# A nanobody against a CHAP domain-containing protein from Bacillota

Target sequence: MSTPIKKQQPNYHTKNNCTWYVHNKRNQTKRYLPSSFTDAKNWLNEAKRAGFATGKKPIAGSILQTSKGGGGYGHVAFVEKVNKNGSIKISEYNYNVRLGYGTRTLTKKQAAQYNYIY

Starting nanobody, numbered sequentially along the chain: QVQLQESGGGLVQAGGSLRLSCAASGRTSILDAMGWFRKAPGKEREFVAAILLFIDDTYYADSVKGRFAFSRDNAKNTVYLQMNSLKPEDTAVYYCVAPDIAETPFDREEHYDYWGQGTQVTVSS

Folding the sequences together gives this model.
Amino acid sequence: MSTPIKKQQPNYHTKNNCTWYVHNKRNQTKRYLPSSFTDAKNWLNEAKRAGFATGKKPIAGSILQTSKGGGGYGHVAFVEKVNKNGSIKISEYNYNVRLGYGTRTLTKKQAAQYNYIY
Amino acid sequence: QVQLQESGGGLVQAGGSLRLSCAASGRTSILDAMGWFRKAPGKEREFVAAILLFIDDTYYADSVKGRFAFSRDNAKNTVYLQMNSLKPEDTAVYYCVAPDIAETPFDREEHYDYWGQGTQVTVSS
Repeated sequence: MSTPIKKQQPNYHTKNNCTWYVHNKRNQTKRYLPSSFTDAKNWLNEAKRAGFATGKKPIAGSILQTSKGGGGYGHVAFVEKVNKNGSIKISEYNYNVRLGYGTRTLTKKQAAQYNYIY
Repeated sequence: QVQLQESGGGLVQAGGSLRLSCAASGRTSILDAMGWFRKAPGKEREFVAAILLFIDDTYYADSVKGRFAFSRDNAKNTVYLQMNSLKPEDTAVYYCVAPDIAETPFDREEHYDYWGQGTQVTVSS
């Protein structure tokens, strides 16, 4: 998976928010993001403008993104694994655990409802 | 494969301190987390502590909160567990653990794919 950002970028997101977590996780996996991304609801369009590929298919290392929920801010999560049956394991902050780490397994049908930033 | 090697166990009097070390080797680039379980005689193996390595987020069993603390050395792929105010009930074999994917809840043995050989901690009264 090729990304347009070639070096680690500072993380200016509020600590323990979903955006903060995903920025750090992308740094850890060397899939860097711009420091300029804003609320999670905007990430899909911001990623497109920054030259990231996007789509509806989950890929390990990609970002699950939605503009719905999050108290109006949207939500982002990191795709840890894609199973052969199309279900996925994701990791995230501030979803089921307020300001904390959590994981979920989504069915193929559930995963198809989200956007993915590659 | 990831290999985990514990050290720092031993015999200590109640109220004393020990620092356990766990060094990871192999495909360590896949490690998001490391932790500790312990097995005391006559008891089930139990969760002690875990850390999310890339953000230094720590989790402790209630029985050790305030007494045990994580630290790490990123250059050496090593985590440390500082164990203070030790009690006889802390006597156990301590196992370093790590998962392929850091899954919640952290206190489930099945969430950890790699286990060290264990190091004995004995706290005398």

All structures and binding effects here are computed, and however plausible they look, none has been measured.

## CDR3 and CDR2 contacts

Trial 1 is E103D. Its predicted status is improved affinity over the starting design. In the binder's CDR3, Glu103 forms a salt bridge with target Lys89. Aspartate keeps that bridge and adds a hydrogen bond to target Thr103. The shorter side chain probably holds its carboxylate within reach of both strand residues. This variant becomes the parent, the design on which further mutations are made.

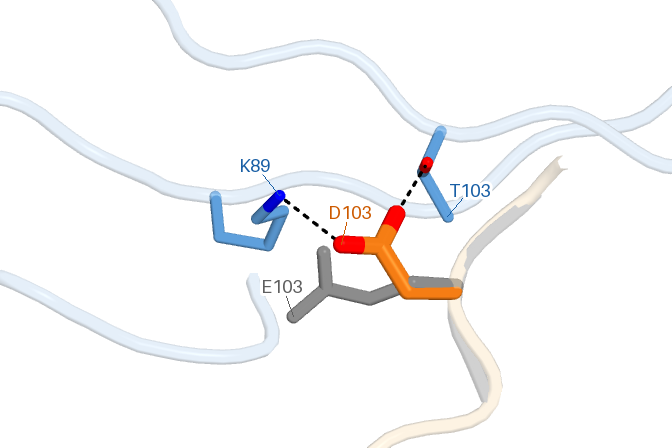
E103D beside target Lys89 and Thr103, with the old side chain gray, the new one orange and the target's residues blue. Throughout, dashed lines are the polar contacts of just the one model drawn; the text counts only contacts that most of the models share.

Trial 2 combines L52I and I55L in CDR2. The variant shows better predicted binding than the parent. Binder Ile52 rests against target Tyr101, as leucine did. Binder Leu55 keeps isoleucine's contacts with target Trp20, Asn24 and Tyr93 and also reaches Tyr21, while binder Thr104 gains backbone hydrogen bonds with target Thr103. Leucine branches farther from the backbone and may fill this aromatic patch better, though neither mutation is tested alone. Both are carried forward.

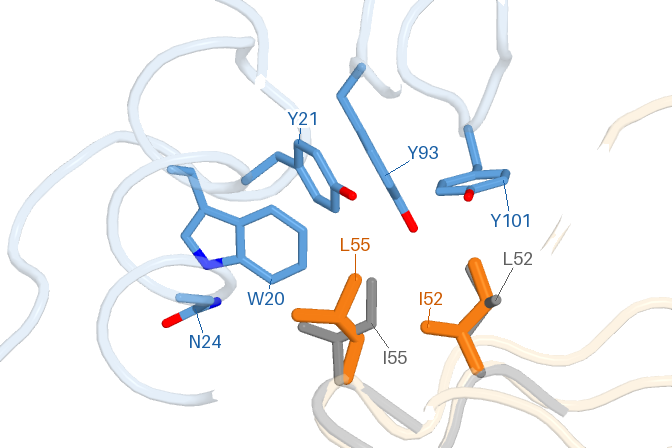
L52I and I55L with target Trp20, Tyr21, Asn24, Tyr93 and Tyr101.

Trial 3, I101L in CDR3, appears to impair predicted binding severely. Binder Ile101 lies against target Glu80 and Lys81, whereas leucine touches only Glu80. Elsewhere, binder Asp32 loses its hydrogen bond to target Gln28, and binder Tyr59 gains one to the backbone of target Tyr101. These scattered changes suggest that moving the branch point shifts how the nanobody sits. The parent keeps isoleucine.

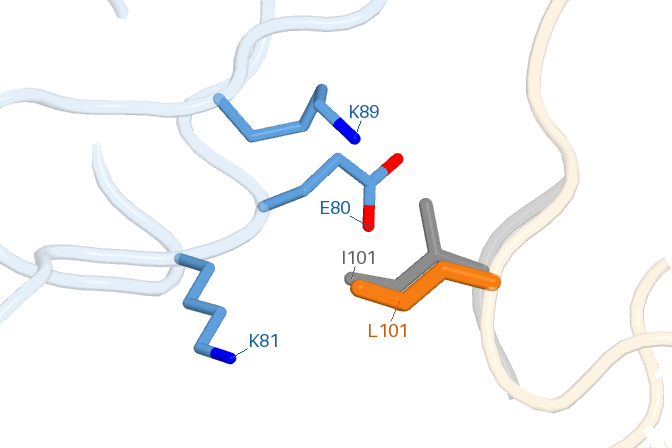
I101L with target Glu80, Lys81 and Lys89.

Trial 4 is A102P, also in CDR3. With it, the modelled association seems to hold. Like alanine, proline packs against target Tyr101 and makes a backbone hydrogen bond to it, so the loop evidently accepts the rigid ring. Binder Ile101 loses touch with target Lys81, and binder Thr104 loses backbone hydrogen bonds with target Thr103, at no evident net cost. The parent is unchanged.

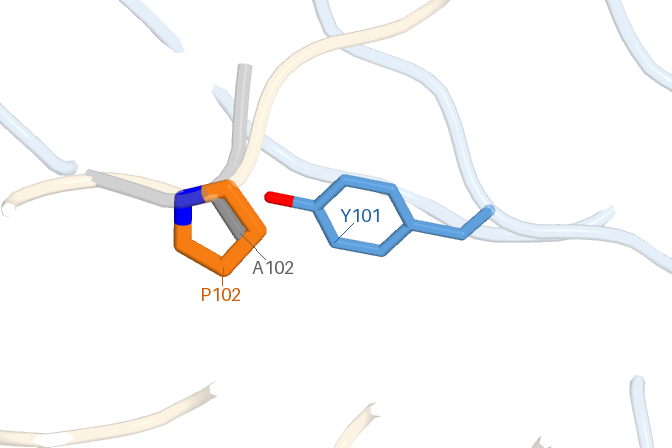
A102P beside target Tyr101.

Trial 5 pairs I101V with T104G. It seems that these CDR3 mutations are highly unfavorable to predicted binding, and the variant cannot be placed reliably on the target. In the parent, binder Thr104 packs against target Tyr101 and Gly102 and hydrogen-bonds to Thr103 through both side chain and backbone. Glycine removes that side chain and may loosen the loop, while valine offers target Glu80 and Lys81 less surface than isoleucine. Either could be responsible, and both are dropped.

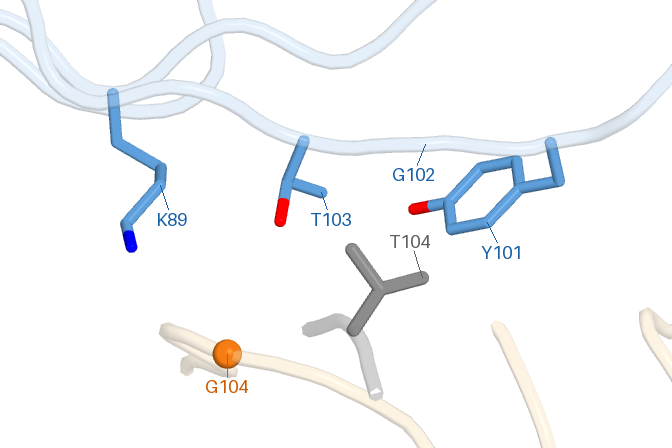
T104G with target Lys89, Tyr101, Gly102 and Thr103, the variant laid onto the parent's pose.

## The helical patch and the strand around target Tyr101

Trial 6 is L55F in CDR2. Its predicted status is greatly diminished affinity, with no dependable binding arrangement. Binder Leu55 sits among target Trp20, Tyr21, Asn24 and Tyr93. Such aromatic surroundings might seem to invite phenylalanine, but its ring is probably too large and flat for the space. Leucine stays.

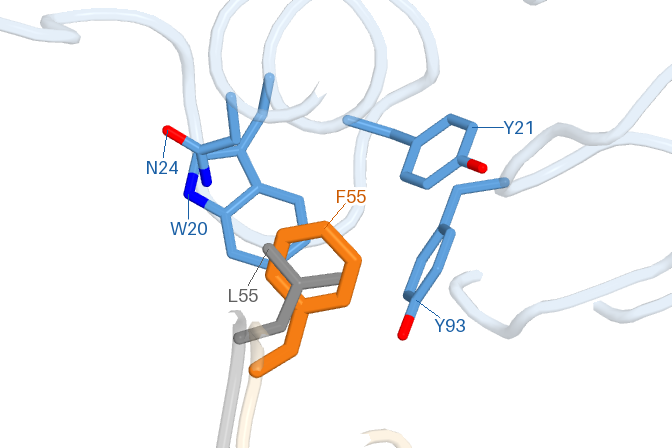
L55F with target Trp20, Tyr21, Asn24 and Tyr93.

In trial 7, the T104H variant shows far poorer predicted binding. Histidine gives up all of binder Thr104's contacts along target Tyr101, Gly102 and Thr103 and touches target Val97 instead. Binder Asp32 also loses its hydrogen bond to target Gln28. The bulky ring likely cannot lie as close to the strand as threonine does, and the mutation is dropped.

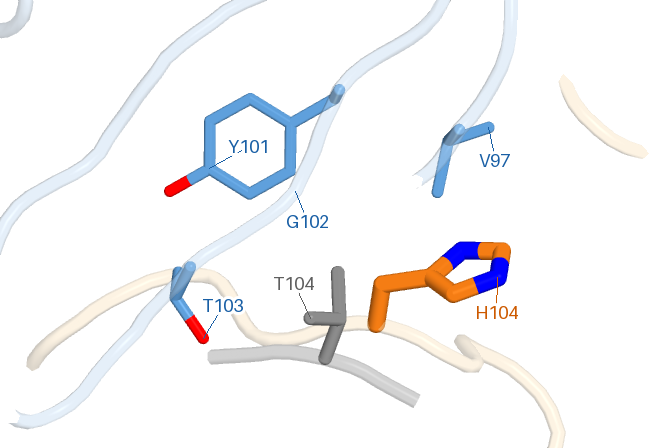
T104H with target Val97, Tyr101, Gly102 and Thr103.

Trial 8 combines F54M and L55I in CDR2 with D103T and F106L in CDR3. The set appears to impair predicted binding severely, leaving the pose uncertain. In the parent, binder Phe54 lies across the target's helical Tyr21, Asn24, Lys25 and Gln28, and binder Phe106 meets target Tyr101. The variant removes both rings, undoes the earlier change at 55 and takes away the charge that pairs with target Lys89. The blame cannot be divided, and none is kept.

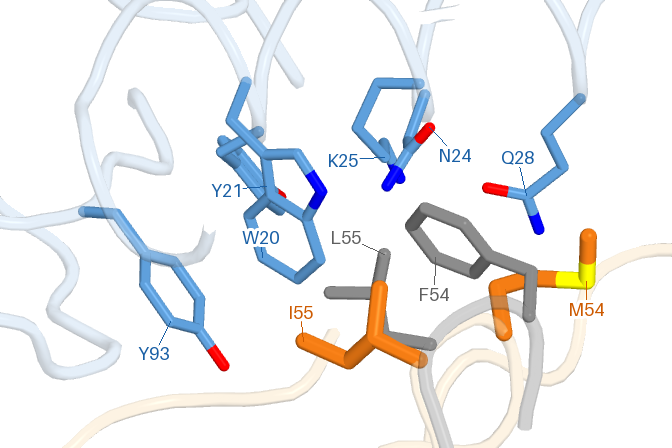
F54M and L55I with target Trp20, Tyr21, Asn24, Lys25, Gln28 and Tyr93.

Trial 9 is D57N in CDR2. With it, the modelled association seems to deteriorate. Asparagine still hydrogen-bonds to target Tyr93, but a neutral amide is generally a weaker acceptor than a carboxylate, which may explain the drop. Binder Thr104 also loses backbone hydrogen bonds with target Thr103, although that happened without penalty in trial 4. Aspartate stays.

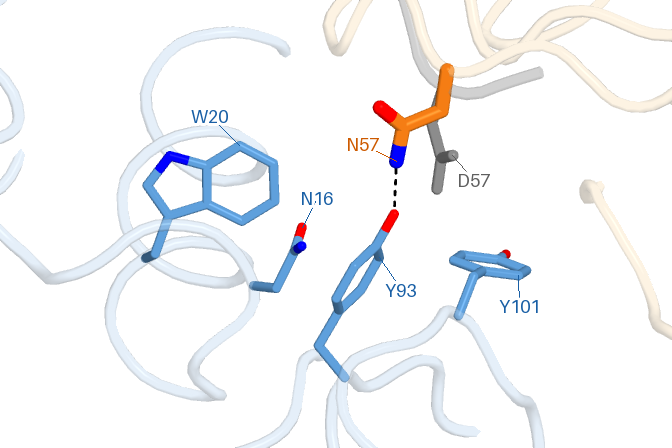
D57N with target Asn16, Trp20, Tyr93 and Tyr101.

Trial 10 is L55S. It seems that serine at this CDR2 position is unfavorable to predicted binding. It still touches target Trp20 and hydrogen-bonds to Tyr93, and binder Phe54 now reaches Trp20 too. However, leucine's packing against target Tyr21, Asn24 and Tyr93 is gone. Taken with L55F, this suggests a site suited to a medium-sized hydrophobic side chain, for which a hydrogen bond is a poor substitute. The parent stands.

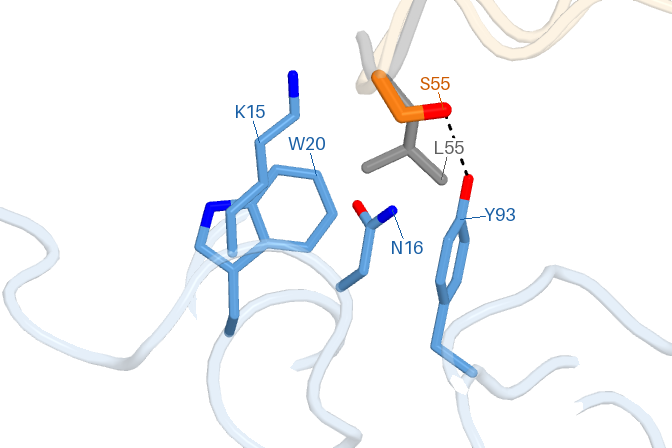
L55S with target Lys15, Asn16, Trp20 and Tyr93, the old binder laid onto the new pose.

## Across the three loops

Trial 11 brings together L31S in CDR1, D57T and Y59W in CDR2, and T104S in CDR3. Its predicted status is diminished affinity. Binder residue 31 only grazes target Gln28 before and after. Binder Thr57 keeps the hydrogen bond to target Tyr93 but lacks the charge, and binder Trp59 packs against target Tyr101, which tyrosine merely brushed. Binder Ser104 retains the hydrogen bonds with target Thr103 but no longer packs against Tyr101 and Gly102. The missing charge and methyl group are both plausible causes, and the set is dropped.

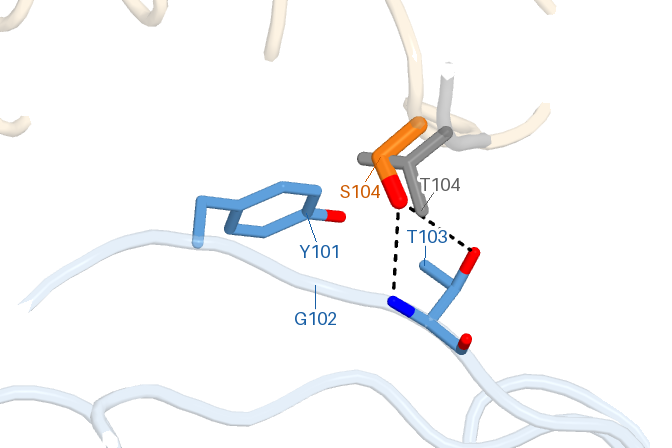
T104S with target Tyr101, Gly102 and Thr103.

In trial 12, the I52F variant shows far poorer predicted binding and no trustworthy pose. At this CDR2 position, both leucine and isoleucine fit against target Tyr101. A phenyl ring probably needs more room than the gap provides, so the parent keeps isoleucine.

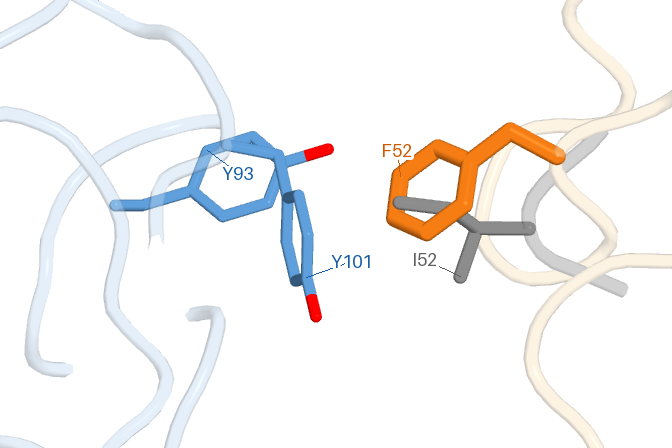
I52F with target Tyr93 and Tyr101.

Trial 13 combines F54T and L55N in CDR2 with D103T and F106W in CDR3. Together they appear to impair predicted binding severely, and the model finds no convincing placement. Small polar groups replace the binder's hydrophobic cover over the target helix, the acid facing target Lys89 is removed, and the ring facing target Tyr101 grows. The lost cover and charge are likely culprits, but no mutation is isolated. The parent is unchanged.

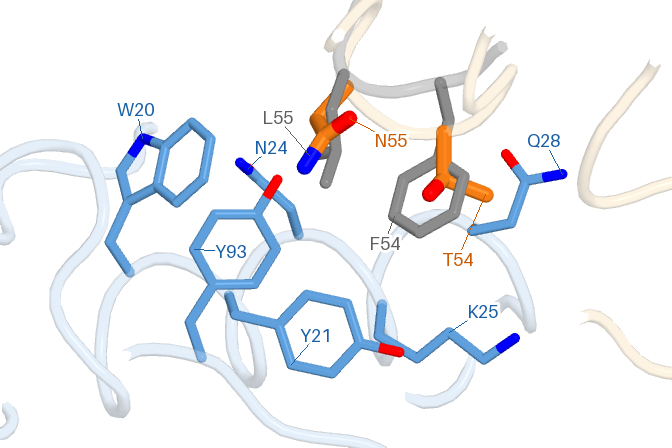
F54T and L55N with target Trp20, Tyr21, Asn24, Lys25, Gln28 and Tyr93, the variant laid onto the parent's pose.

Trial 14 is F106N in CDR3. With it, the modelled association seems to deteriorate sharply, and the pose becomes unreliable. The only target residue that binder Phe106 packs against is Tyr101, yet a small polar amide cannot stand in for it. The ring may both cover that tyrosine and support the shape of CDR3. The mutation is dropped.

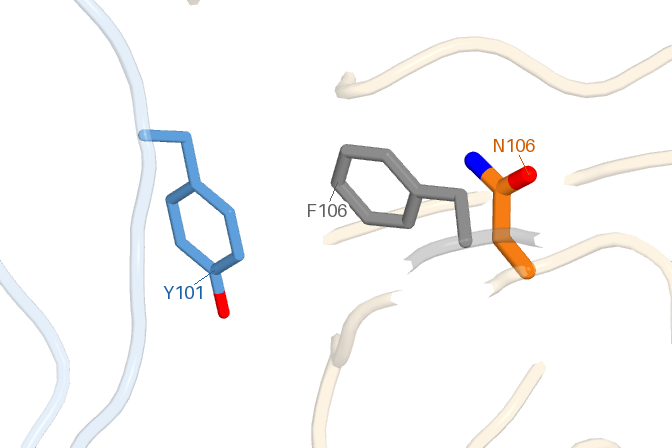
F106N beside target Tyr101.

Trial 15 combines S29A in CDR1, Y59H in CDR2, and A102P and F106W in CDR3. It seems that this set is favorable to predicted binding. Binder Ala29 and His59 make no lasting contact with the target. Binder Pro102 keeps the packing and backbone hydrogen bond with target Tyr101, and binder Trp106 takes over phenylalanine's contact there. Meanwhile, binder Ile101 leaves target Lys81, and binder Thr104 loses its packing on target Tyr101 and a backbone hydrogen bond to Thr103.

The contacts alone do not explain the gain. Tryptophan's broader ring may help, and proline alone was neutral in trial 4, but no single mutation can be credited. All four enter the parent.

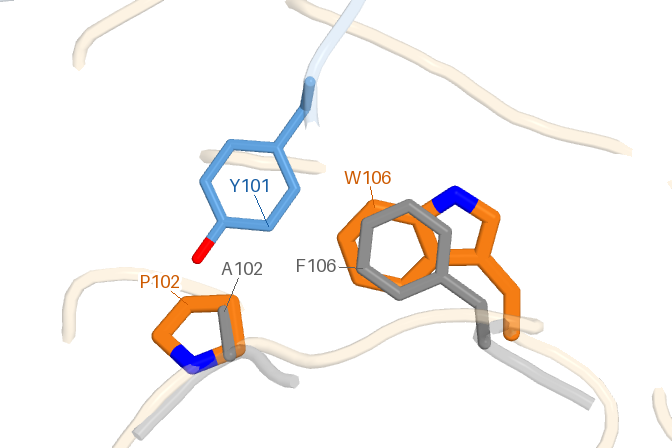
A102P and F106W beside target Tyr101.

Trial 16 pairs D32Y in CDR1 with F54D in CDR2. Its predicted status is greatly diminished affinity. Binder Asp32 forms a salt bridge with target Lys25 and a hydrogen bond with Gln28, despite sitting near the like-charged target Glu80. Tyrosine trades these for packing against target Tyr21, Lys25 and Gln28. Binder Asp54 only skims target Asn24 and Gln28, where phenylalanine covered the helix face. The helix seems to prefer the ring and the acid in their original places, and both mutations are dropped.

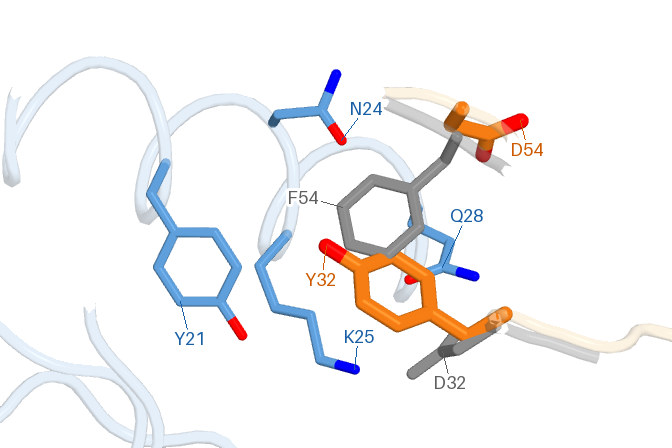
D32Y and F54D with target Tyr21, Asn24, Lys25 and Gln28.

## What the target wants

The best design is the variant from trial 15, carrying S29A, L52I, I55L, Y59H, A102P, E103D and F106W. Its modelled interface is confident, and it is predicted to bind far better than the starting nanobody.

Final sequence: QVQLQESGGGLVQAGGSLRLSCAASGRTAILDAMGWFRKAPGKEREFVAAIILFLDDTHYADSVKGRFAFSRDNAKNTVYLQMNSLKPEDTAVYYCVAPDIPDTPWDREEHYDYWGQGTQVTVSS

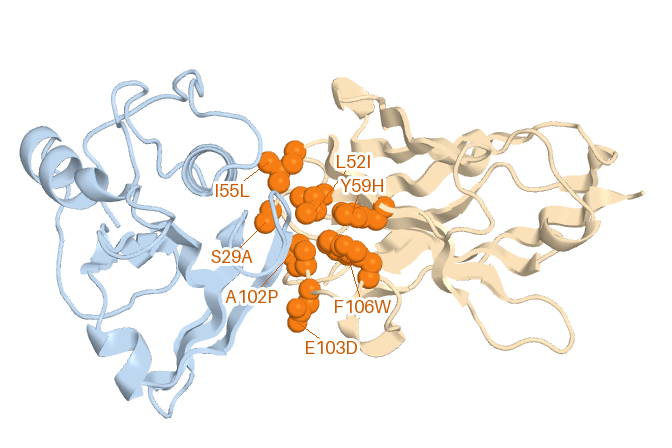
The whole final complex, with the target pale blue, the binder pale orange and the side chains that differ from the start as orange spheres.

On the target's helical face, the predictions favor a medium-sized aliphatic side chain at binder position 55, with an aromatic one beside it at 54, although 54 was only changed alongside other positions. Around target Tyr101, they favor an aliphatic residue at binder 52, alanine or proline at 102, and a large aromatic at 106. Binder 101 does best as isoleucine, which ends up against target Glu80 and Lys89. Threonine remains the preferred residue at binder 104, even though its contacts vary between models.

Aspartates supply the main polar contacts: binder Asp57 with target Tyr93, binder Asp103 with target Lys89 and Thr103, and binder Asp32 with target Lys25 and Gln28. The predictions argue against phenylalanine at binder 52 or 55, leucine at 101, histidine at 104, small polar residues at 55 or 106, and removing the charge at 57.